Fitting a nanobody to the zebrafish C2orf76 homolog

A surface that mixes nonpolar patches with charged side chains poses a problem: a binder must cover the former without stripping water from charges it cannot satisfy. The site on the UPF0538 protein C2orf76 homolog from Danio rerio is such a surface, with a helix bearing hydrophobic residues and lysines beside a strongly acidic stretch. All structures and binding outcomes here are computed rather than measured.

The target sequence is: MMCDRAVLTVRLVRSFEHRNFKPLVFKDVNLDQTVDEFISFVKQDISVRAGLPPPFRKFDYDTLKIIHQAHGAKTNELVMSLEDDEKLILREGCRLRACGVANETELAFFKMTDYIKFKADPHSEW

The starting nanobody (VHH) sequence is: QVQLVESGGGLVQAGGSLRLSCAASGFTVSKTFLGWYRQAPGKQRELVAAIDSLGFVAYADFVEGRFTISRGNAKNTVYLQMNSLSVEDTAVYYCATFTFRPDDRIDTYWGQGTQVTVSS

Here is the predicted structure of the unmutated complex.
Amino acid sequence: MMCDRAVLTVRLVRSFEHRNFKPLVFKDVNLDQTVDEFISFVKQDISVRAGLPPPFRKFDYDTLKIIHQAHGAKTNELVMSLEDDEKLILREGCRLRACGVANETELAFFKMTDYIKFKADPHSEW
Amino acid sequence: QVQLVESGGGLVQAGGSLRLSCAASGFTVSKTFLGWYRQAPGKQRELVAAIDSLGFVAYADFVEGRFTISRGNAKNTVYLQMNSLSVEDTAVYYCATFTFRPDDRIDTYWGQGTQVTVSS
Repeated sequence: MMCDRAVLTVRLVRSFEHRNFKPLVFKDVNLDQTVDEFISFVKQDISVRAGLPPPFRKFDYDTLKIIHQAHGAKTNELVMSLEDDEKLILREGCRLRACGVANETELAFFKMTDYIKFKADPHSEW
Repeated sequence: QVQLVESGGGLVQAGGSLRLSCAASGFTVSKTFLGWYRQAPGKQRELVAAIDSLGFVAYADFVEGRFTISRGNAKNTVYLQMNSLSVEDTAVYYCATFTFRPDDRIDTYWGQGTQVTVSS
């Protein structure tokens, strides 16, 4: 299988409301692996990564979503569209490339129930 | 035109059950975000349960496993099954849908509400 090495940024989202996030950079990522395989890899990295504050380490992230286009990742703040979940949330059993992940893609990694609760407050801003 | 119509409210004894319905027209419930909210007199409206376009659900903490949100795609309707009701659940229950735009505009559509009254 051809292995295209990619650089991905994964923003751990501890809280949507408080914009409490921590970006992690992953190099040499195989885009032909499954979403499940990549999630497992990221969780393993989180468990042993030096310098990661405990609140970010002991949290049940379960969902990856493409942050709207790589160009929107130029700020330190998380900027993520609340629409297009069907296209931008990475589906289980899908390969990263097939889900639209490319080199320099930025992903949010979060707890789905927190995301749904955040969307349910129509006056929240991002 | 988007419309949401709640039904299924009424008077019920504590410990009882009700099933609320939110009938939608002007859009397809299976492809949208919908939420159930409630407002007791003198209190702010609060989220009860939500279901997103992918079918994932979330519940407010006070639900404590007593309520279940679901979709009936054949009837274009979203349901809230409410079990083990207590007096604290007395409120007007609303359903709502939102569209989220890239320019931060949010189009919001609310139903008129259905009263739920739980007696001791």

Numbering is sequential along each chain and follows no antibody scheme. At the start, the binder's Phe33, Leu47, Phe56 and Ala58 cover the target helix from Met112 to Ala120, while its Leu54 and Pro102 meet the acidic stretch from Glu83 to Glu86. Every mutation is in the binder, and each design is built from and compared with the running best, initially the starting sequence.

The first design changes phenylalanine 56 to isoleucine and proline 102 to tyrosine, and it underperforms in silico. Originally, Phe56 in CDR2 rests on the target's Met112, and Pro102 in CDR3 on its Glu83. The variant cannot be placed reliably on the target, so its contacts cannot explain the loss. Neither mutation is kept.

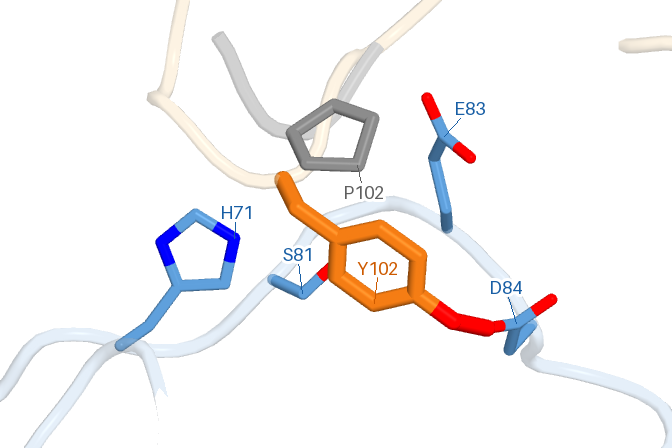
Proline 102 to tyrosine, with the old side chain gray, the new one orange, and target residues His71, Ser81, Glu83 and Asp84 blue. Throughout, dashed lines are the polar contacts of just the one model drawn; the text follows the consensus of the predictions, so the two can differ.

Changing isoleucine 106 to valine slightly increases predicted affinity. Ile106 in CDR3 leans on the target's Pro122, whereas valine, one carbon smaller, finds no consistent partner. Meanwhile, the binder's Phe100 gains contact with target Glu83, so the smaller residue may let the loop settle differently. This design becomes the running best.

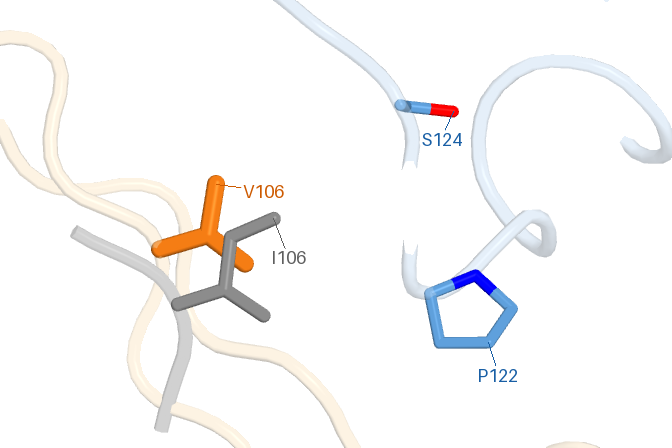
Isoleucine 106 to valine, beside target Pro122 and Ser124.

With phenylalanine 33 to tryptophan and leucine 54 to isoleucine, the design ranks far lower and is discarded. Phe33 in CDR1 sits against target Ile116, Lys119 and Ala120, and Leu54 against Glu86 and Ile89. No dependable binding geometry emerges. Tryptophan's larger ring may crowd the helix, although the two mutations are not separated.

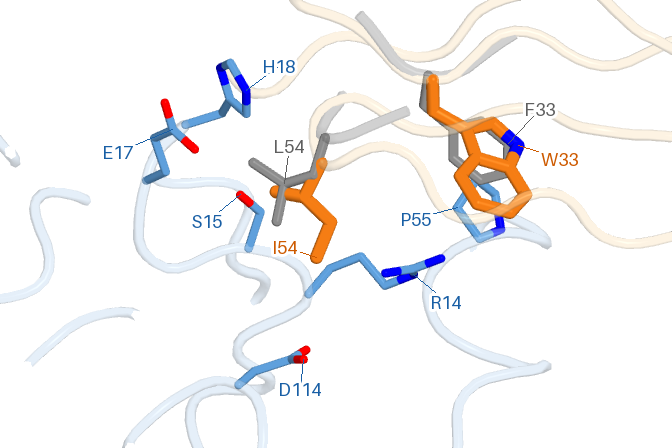
Leucine 54 to isoleucine and phenylalanine 33 to tryptophan, with the old binder overlaid on the new pose near target Arg14, Glu17, His18 and Asp114.

Mutating phenylalanine 100 to glutamate and aspartate 104 to threonine is predicted to weaken binding. Phe100 touches target Leu82, Glu83 and Lys119, but glutamate keeps only Glu83, a neighbor of like charge. The binder's Phe33 also loses target Ile116. Lost packing and repulsion plausibly outweigh the gains, which include a backbone hydrogen bond from Thr104 to target His123 and a salt bridge from binder Asp52 to target Lys119. The pair is dropped.

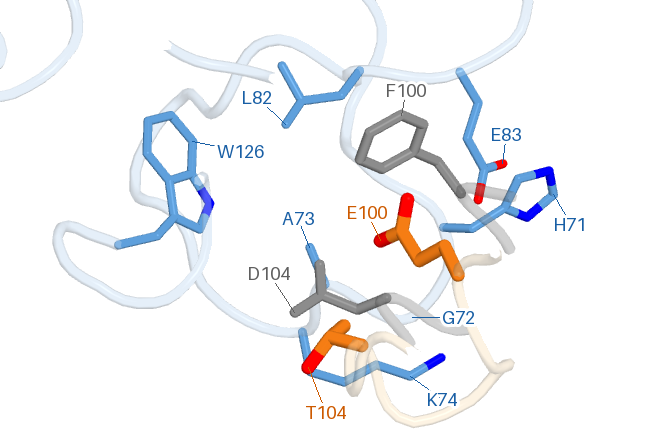
Phenylalanine 100 to glutamate and aspartate 104 to threonine, with target residues including Lys74, Leu82 and Glu83.

Valine 57 to threonine, together with aspartate 104 to glycine, leaves predicted affinity about the same. Either residue at 57 only grazes the target helix. Asp104 brushes target Ala73 and Lys74, while the more flexible glycine forms a hydrogen bond with target Trp126, backbone to backbone. The extra bonding brings no net advantage, and the running best stands.

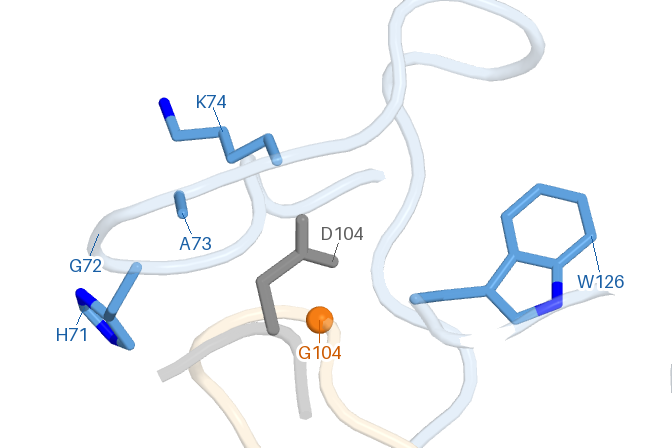
Aspartate 104 to glycine, near target His71 through Lys74 and Trp126.

A design carrying lysine 31 to asparagine and proline 102 to lysine ranks about level with the running best. Position 31 gives up a marginal contact with target Glu86. Lys102 adds salt bridges to target Glu83 and Asp84, while binder Leu54 loses target Ile89. Exposed ion pairs often barely repay the cost of displacing water, which may apply here. Neither mutation is retained.

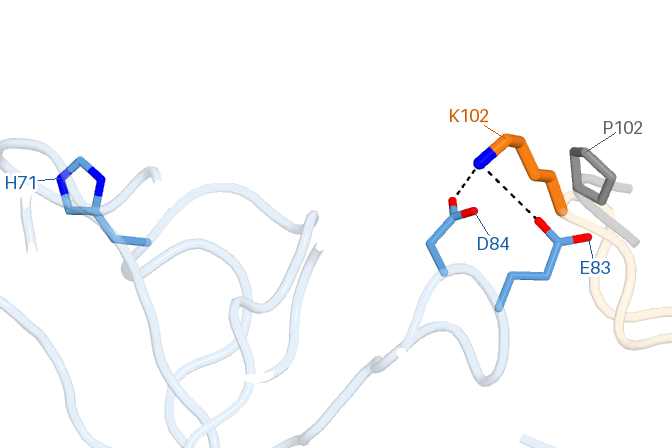
Proline 102 to lysine, beside target His71, Glu83 and Asp84.

On its own, phenylalanine 56 to methionine slightly decreases predicted affinity and is set aside. Both side chains lie against target Met112, but elsewhere the binder's Asp52, Leu54 and Phe100 lose packing. A flexible chain in place of the ring may seat the binder a little less well.

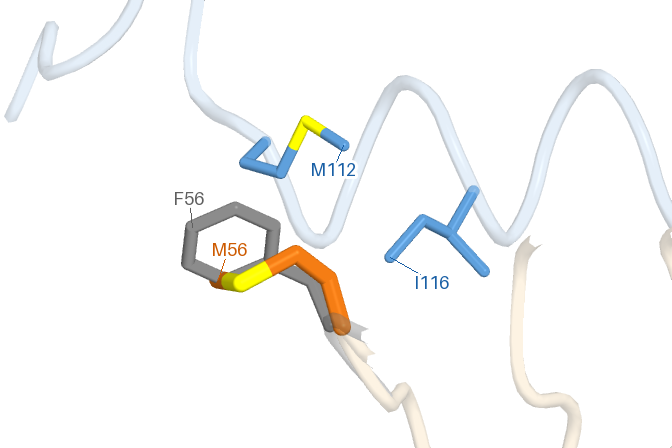
Phenylalanine 56 to methionine, with target Met112 and Ile116.

Combining phenylalanine 33 to tryptophan with aspartate 104 to isoleucine gives a design that greatly underperforms in silico and is rejected. There is no trustworthy model of the new contacts. However, position 104 has already accepted glycine, and both designs containing Trp33 fall sharply. This suggests that the space against the target helix suits phenylalanine but not a larger ring.

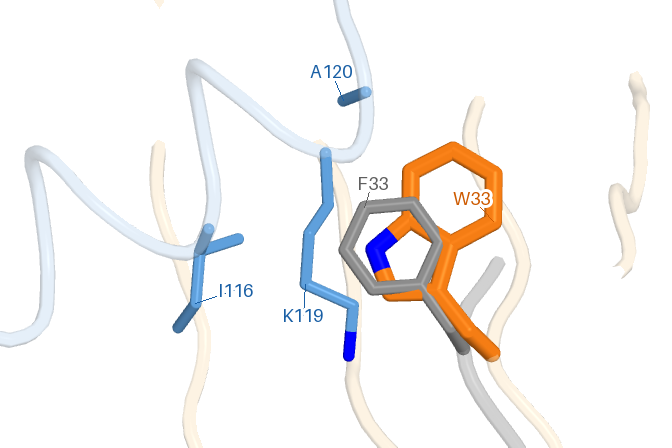
Phenylalanine 33 to tryptophan, with target Ile116, Lys119 and Ala120.

The single mutation of alanine 50 to tyrosine is predicted to weaken binding severely. Alanine's methyl group lies just within reach of target Ile116 and Ala120, and the tyrosine variant has no well-defined placement. The ring probably cannot fit between binder and helix: a residue with little contact can still matter by being small. Ala50 stays.

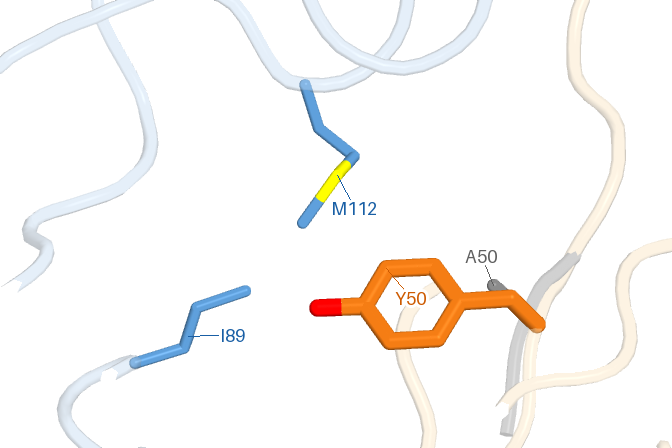
Alanine 50 to tyrosine, with the old binder overlaid on the new pose near target Ile89 and Met112.

When phenylalanine 98 to lysine accompanies proline 102 to arginine, predicted affinity increases. Phe98 lies against target Ala120 and Pro122. Lysine keeps the Ala120 contact and adds a hydrogen bond to its backbone, plausibly a good match because carbonyls at the end of a helix lack their usual partners. Arg102 preserves contact with target Glu83 and adds a backbone hydrogen bond to it. Neither mutation can be credited alone, and both enter the running best.

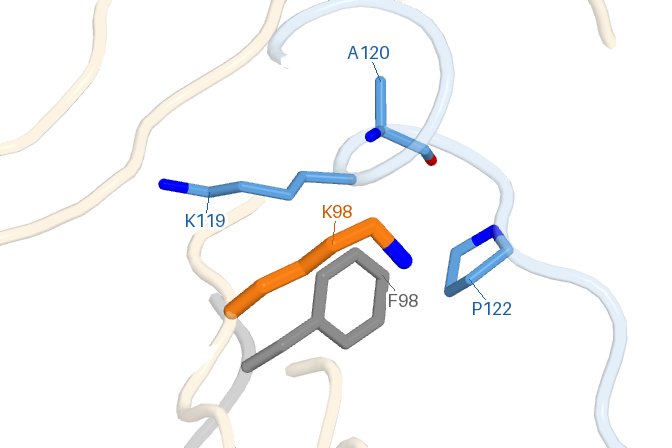
Phenylalanine 98 to lysine, near target Lys119, Ala120 and Pro122.

The next design changes phenylalanine 56 to asparagine and arginine 101 to tyrosine, and it outperforms the running best in silico. Asn56 touches target Ile116 as well as Met112, the partner of the old ring. Position 101 only skims target Glu83 before and after. A compact side chain at 56 may fit the helix more closely, but these modest changes do not establish the cause. Both mutations are carried forward.

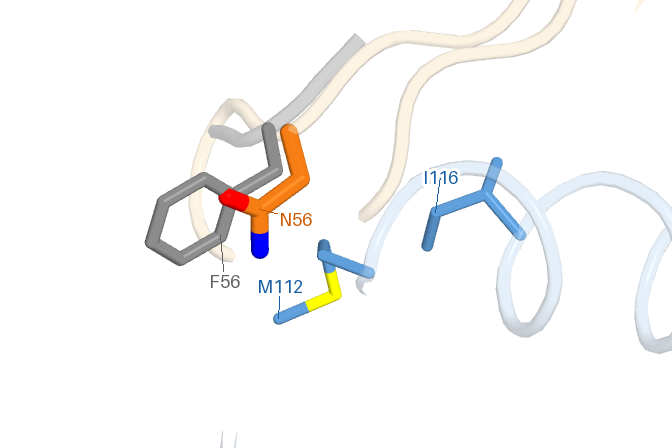
Phenylalanine 56 to asparagine, beside target Met112 and Ile116.

With asparagine 56 to tryptophan and arginine 102 to tyrosine, predicted affinity decreases. Trp56 keeps target Met112 but loses Ile116, and the binder's Leu47 and Ala58 shed some helix contacts. In the running best, Arg102 now forms salt bridges with target Glu83 and Asp84, which tyrosine trades for contact with His71. Bulk at either position could be disturbing the fit, and neither mutation is kept.

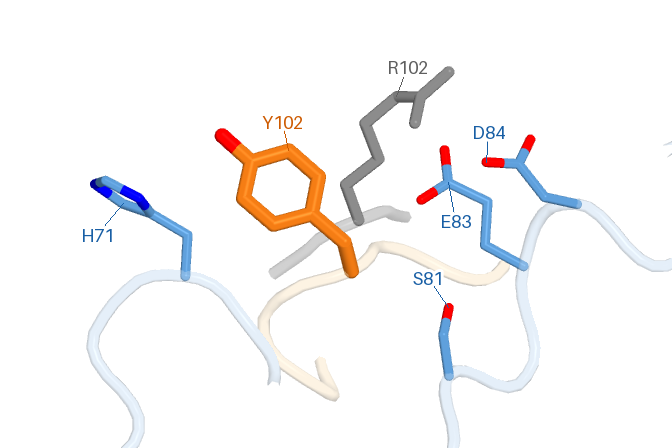
Arginine 102 to tyrosine, with target His71, Ser81, Glu83 and Asp84.

Changing leucine 34 to methionine makes no appreciable difference to the ranking. Neither side chain has a lasting contact with the target, as expected at a position that usually points into the nanobody core. The running best retains leucine.

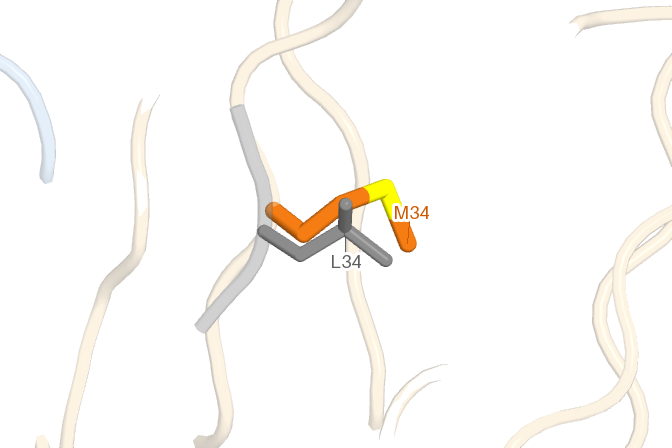
Leucine 34 to methionine, with no target residue close enough to be drawn.

Leucine 54 to glutamine, paired with valine 57 to threonine, performs comparably in silico and is not adopted. Leucine's packing against target Asp85 and Glu86 gives way to a hydrogen bond with the Glu86 backbone, while position 57 stays peripheral. This acidic edge seems to accept either kind of contact.

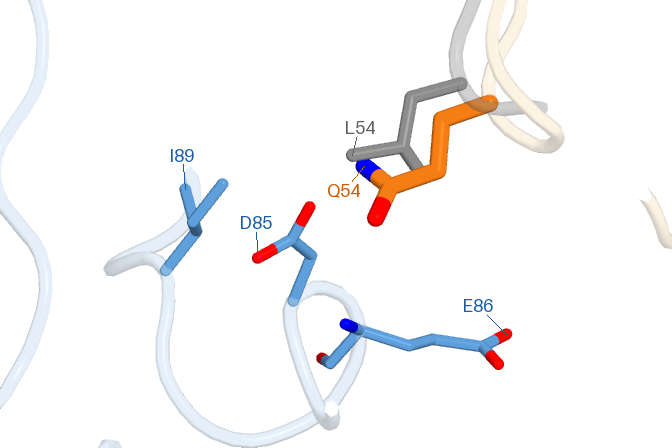
Leucine 54 to glutamine, near target Asp85, Glu86 and Ile89.

After mutation of tyrosine 101 to leucine and arginine 102 to proline, predicted affinity is essentially unchanged, so the running best remains. Position 101 still only brushes target Glu83. Proline rests against target His71 and Glu83 but forfeits arginine's hydrogen bond and salt bridges. These therefore appear dispensable, which points indirectly to Lys98 as the source of the earlier shared gain.

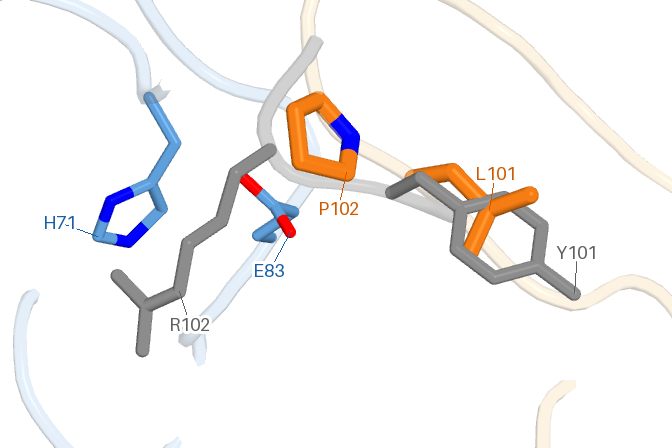
Arginine 102 to proline and tyrosine 101 to leucine, with the old binder overlaid on the new pose near target His71 and Glu83.

Mutating leucine 54 to asparagine is predicted neither to strengthen nor to weaken binding appreciably. Packing against target Asp85 and Glu86 dwindles to a faint touch on Glu86, suggesting that leucine contributes little here. The mutation is not carried forward.

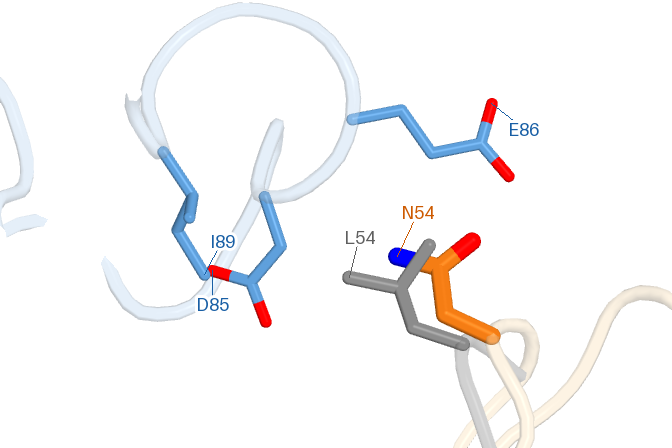
Leucine 54 to asparagine, beside target Asp85, Glu86 and Ile89.

The best design overall carries phenylalanine 56 to asparagine, phenylalanine 98 to lysine, arginine 101 to tyrosine, proline 102 to arginine and isoleucine 106 to valine. It ranks far higher than the start, and its interface is predicted with confidence.

Its sequence is: QVQLVESGGGLVQAGGSLRLSCAASGFTVSKTFLGWYRQAPGKQRELVAAIDSLGNVAYADFVEGRFTISRGNAKNTVYLQMNSLSVEDTAVYYCATKTFYRDDRVDTYWGQGTQVTVSS

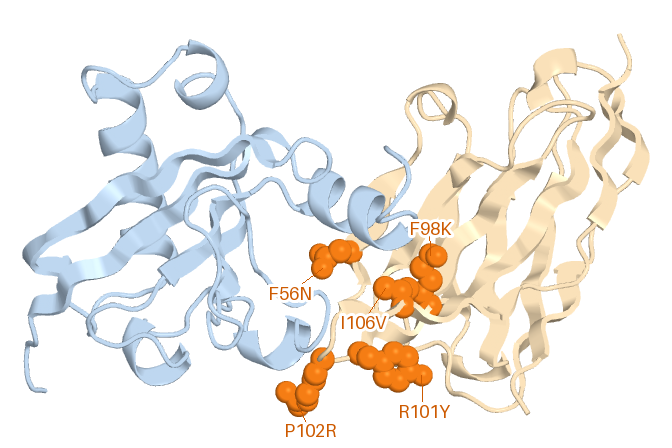
The whole final complex, with the target pale blue, the binder pale orange, and side chains that differ from the start as orange spheres.

The predictions favor a binder that fits the target helix closely, with phenylalanine at 33 and a small residue at 50. Around these, the binder's Leu47 and Ala58 supply nonpolar packing, Tyr37 bonds to the backbone of target Ala120, and Asp61 and the Tyr59 backbone engage target Lys117, although none of these supporting positions is varied. Phenylalanine is preferred at 100, spanning target Leu82 and Lys119. A lysine hydrogen-bond donor at 98 and a compact asparagine at 56 are also favored, each on evidence from paired mutations, and valine has a slight edge at 106.

Along the acidic stretch, the predictions are more permissive: binder position 54 accepts leucine or an amide, and 102 accepts proline or a basic residue, with no clear reward for salt bridges. They argue most strongly against tyrosine at 50 and tryptophan at 33, and more tentatively against glutamate at 100, tyrosine at 102, and isoleucine or tryptophan at 56, where methionine also carries a slight cost.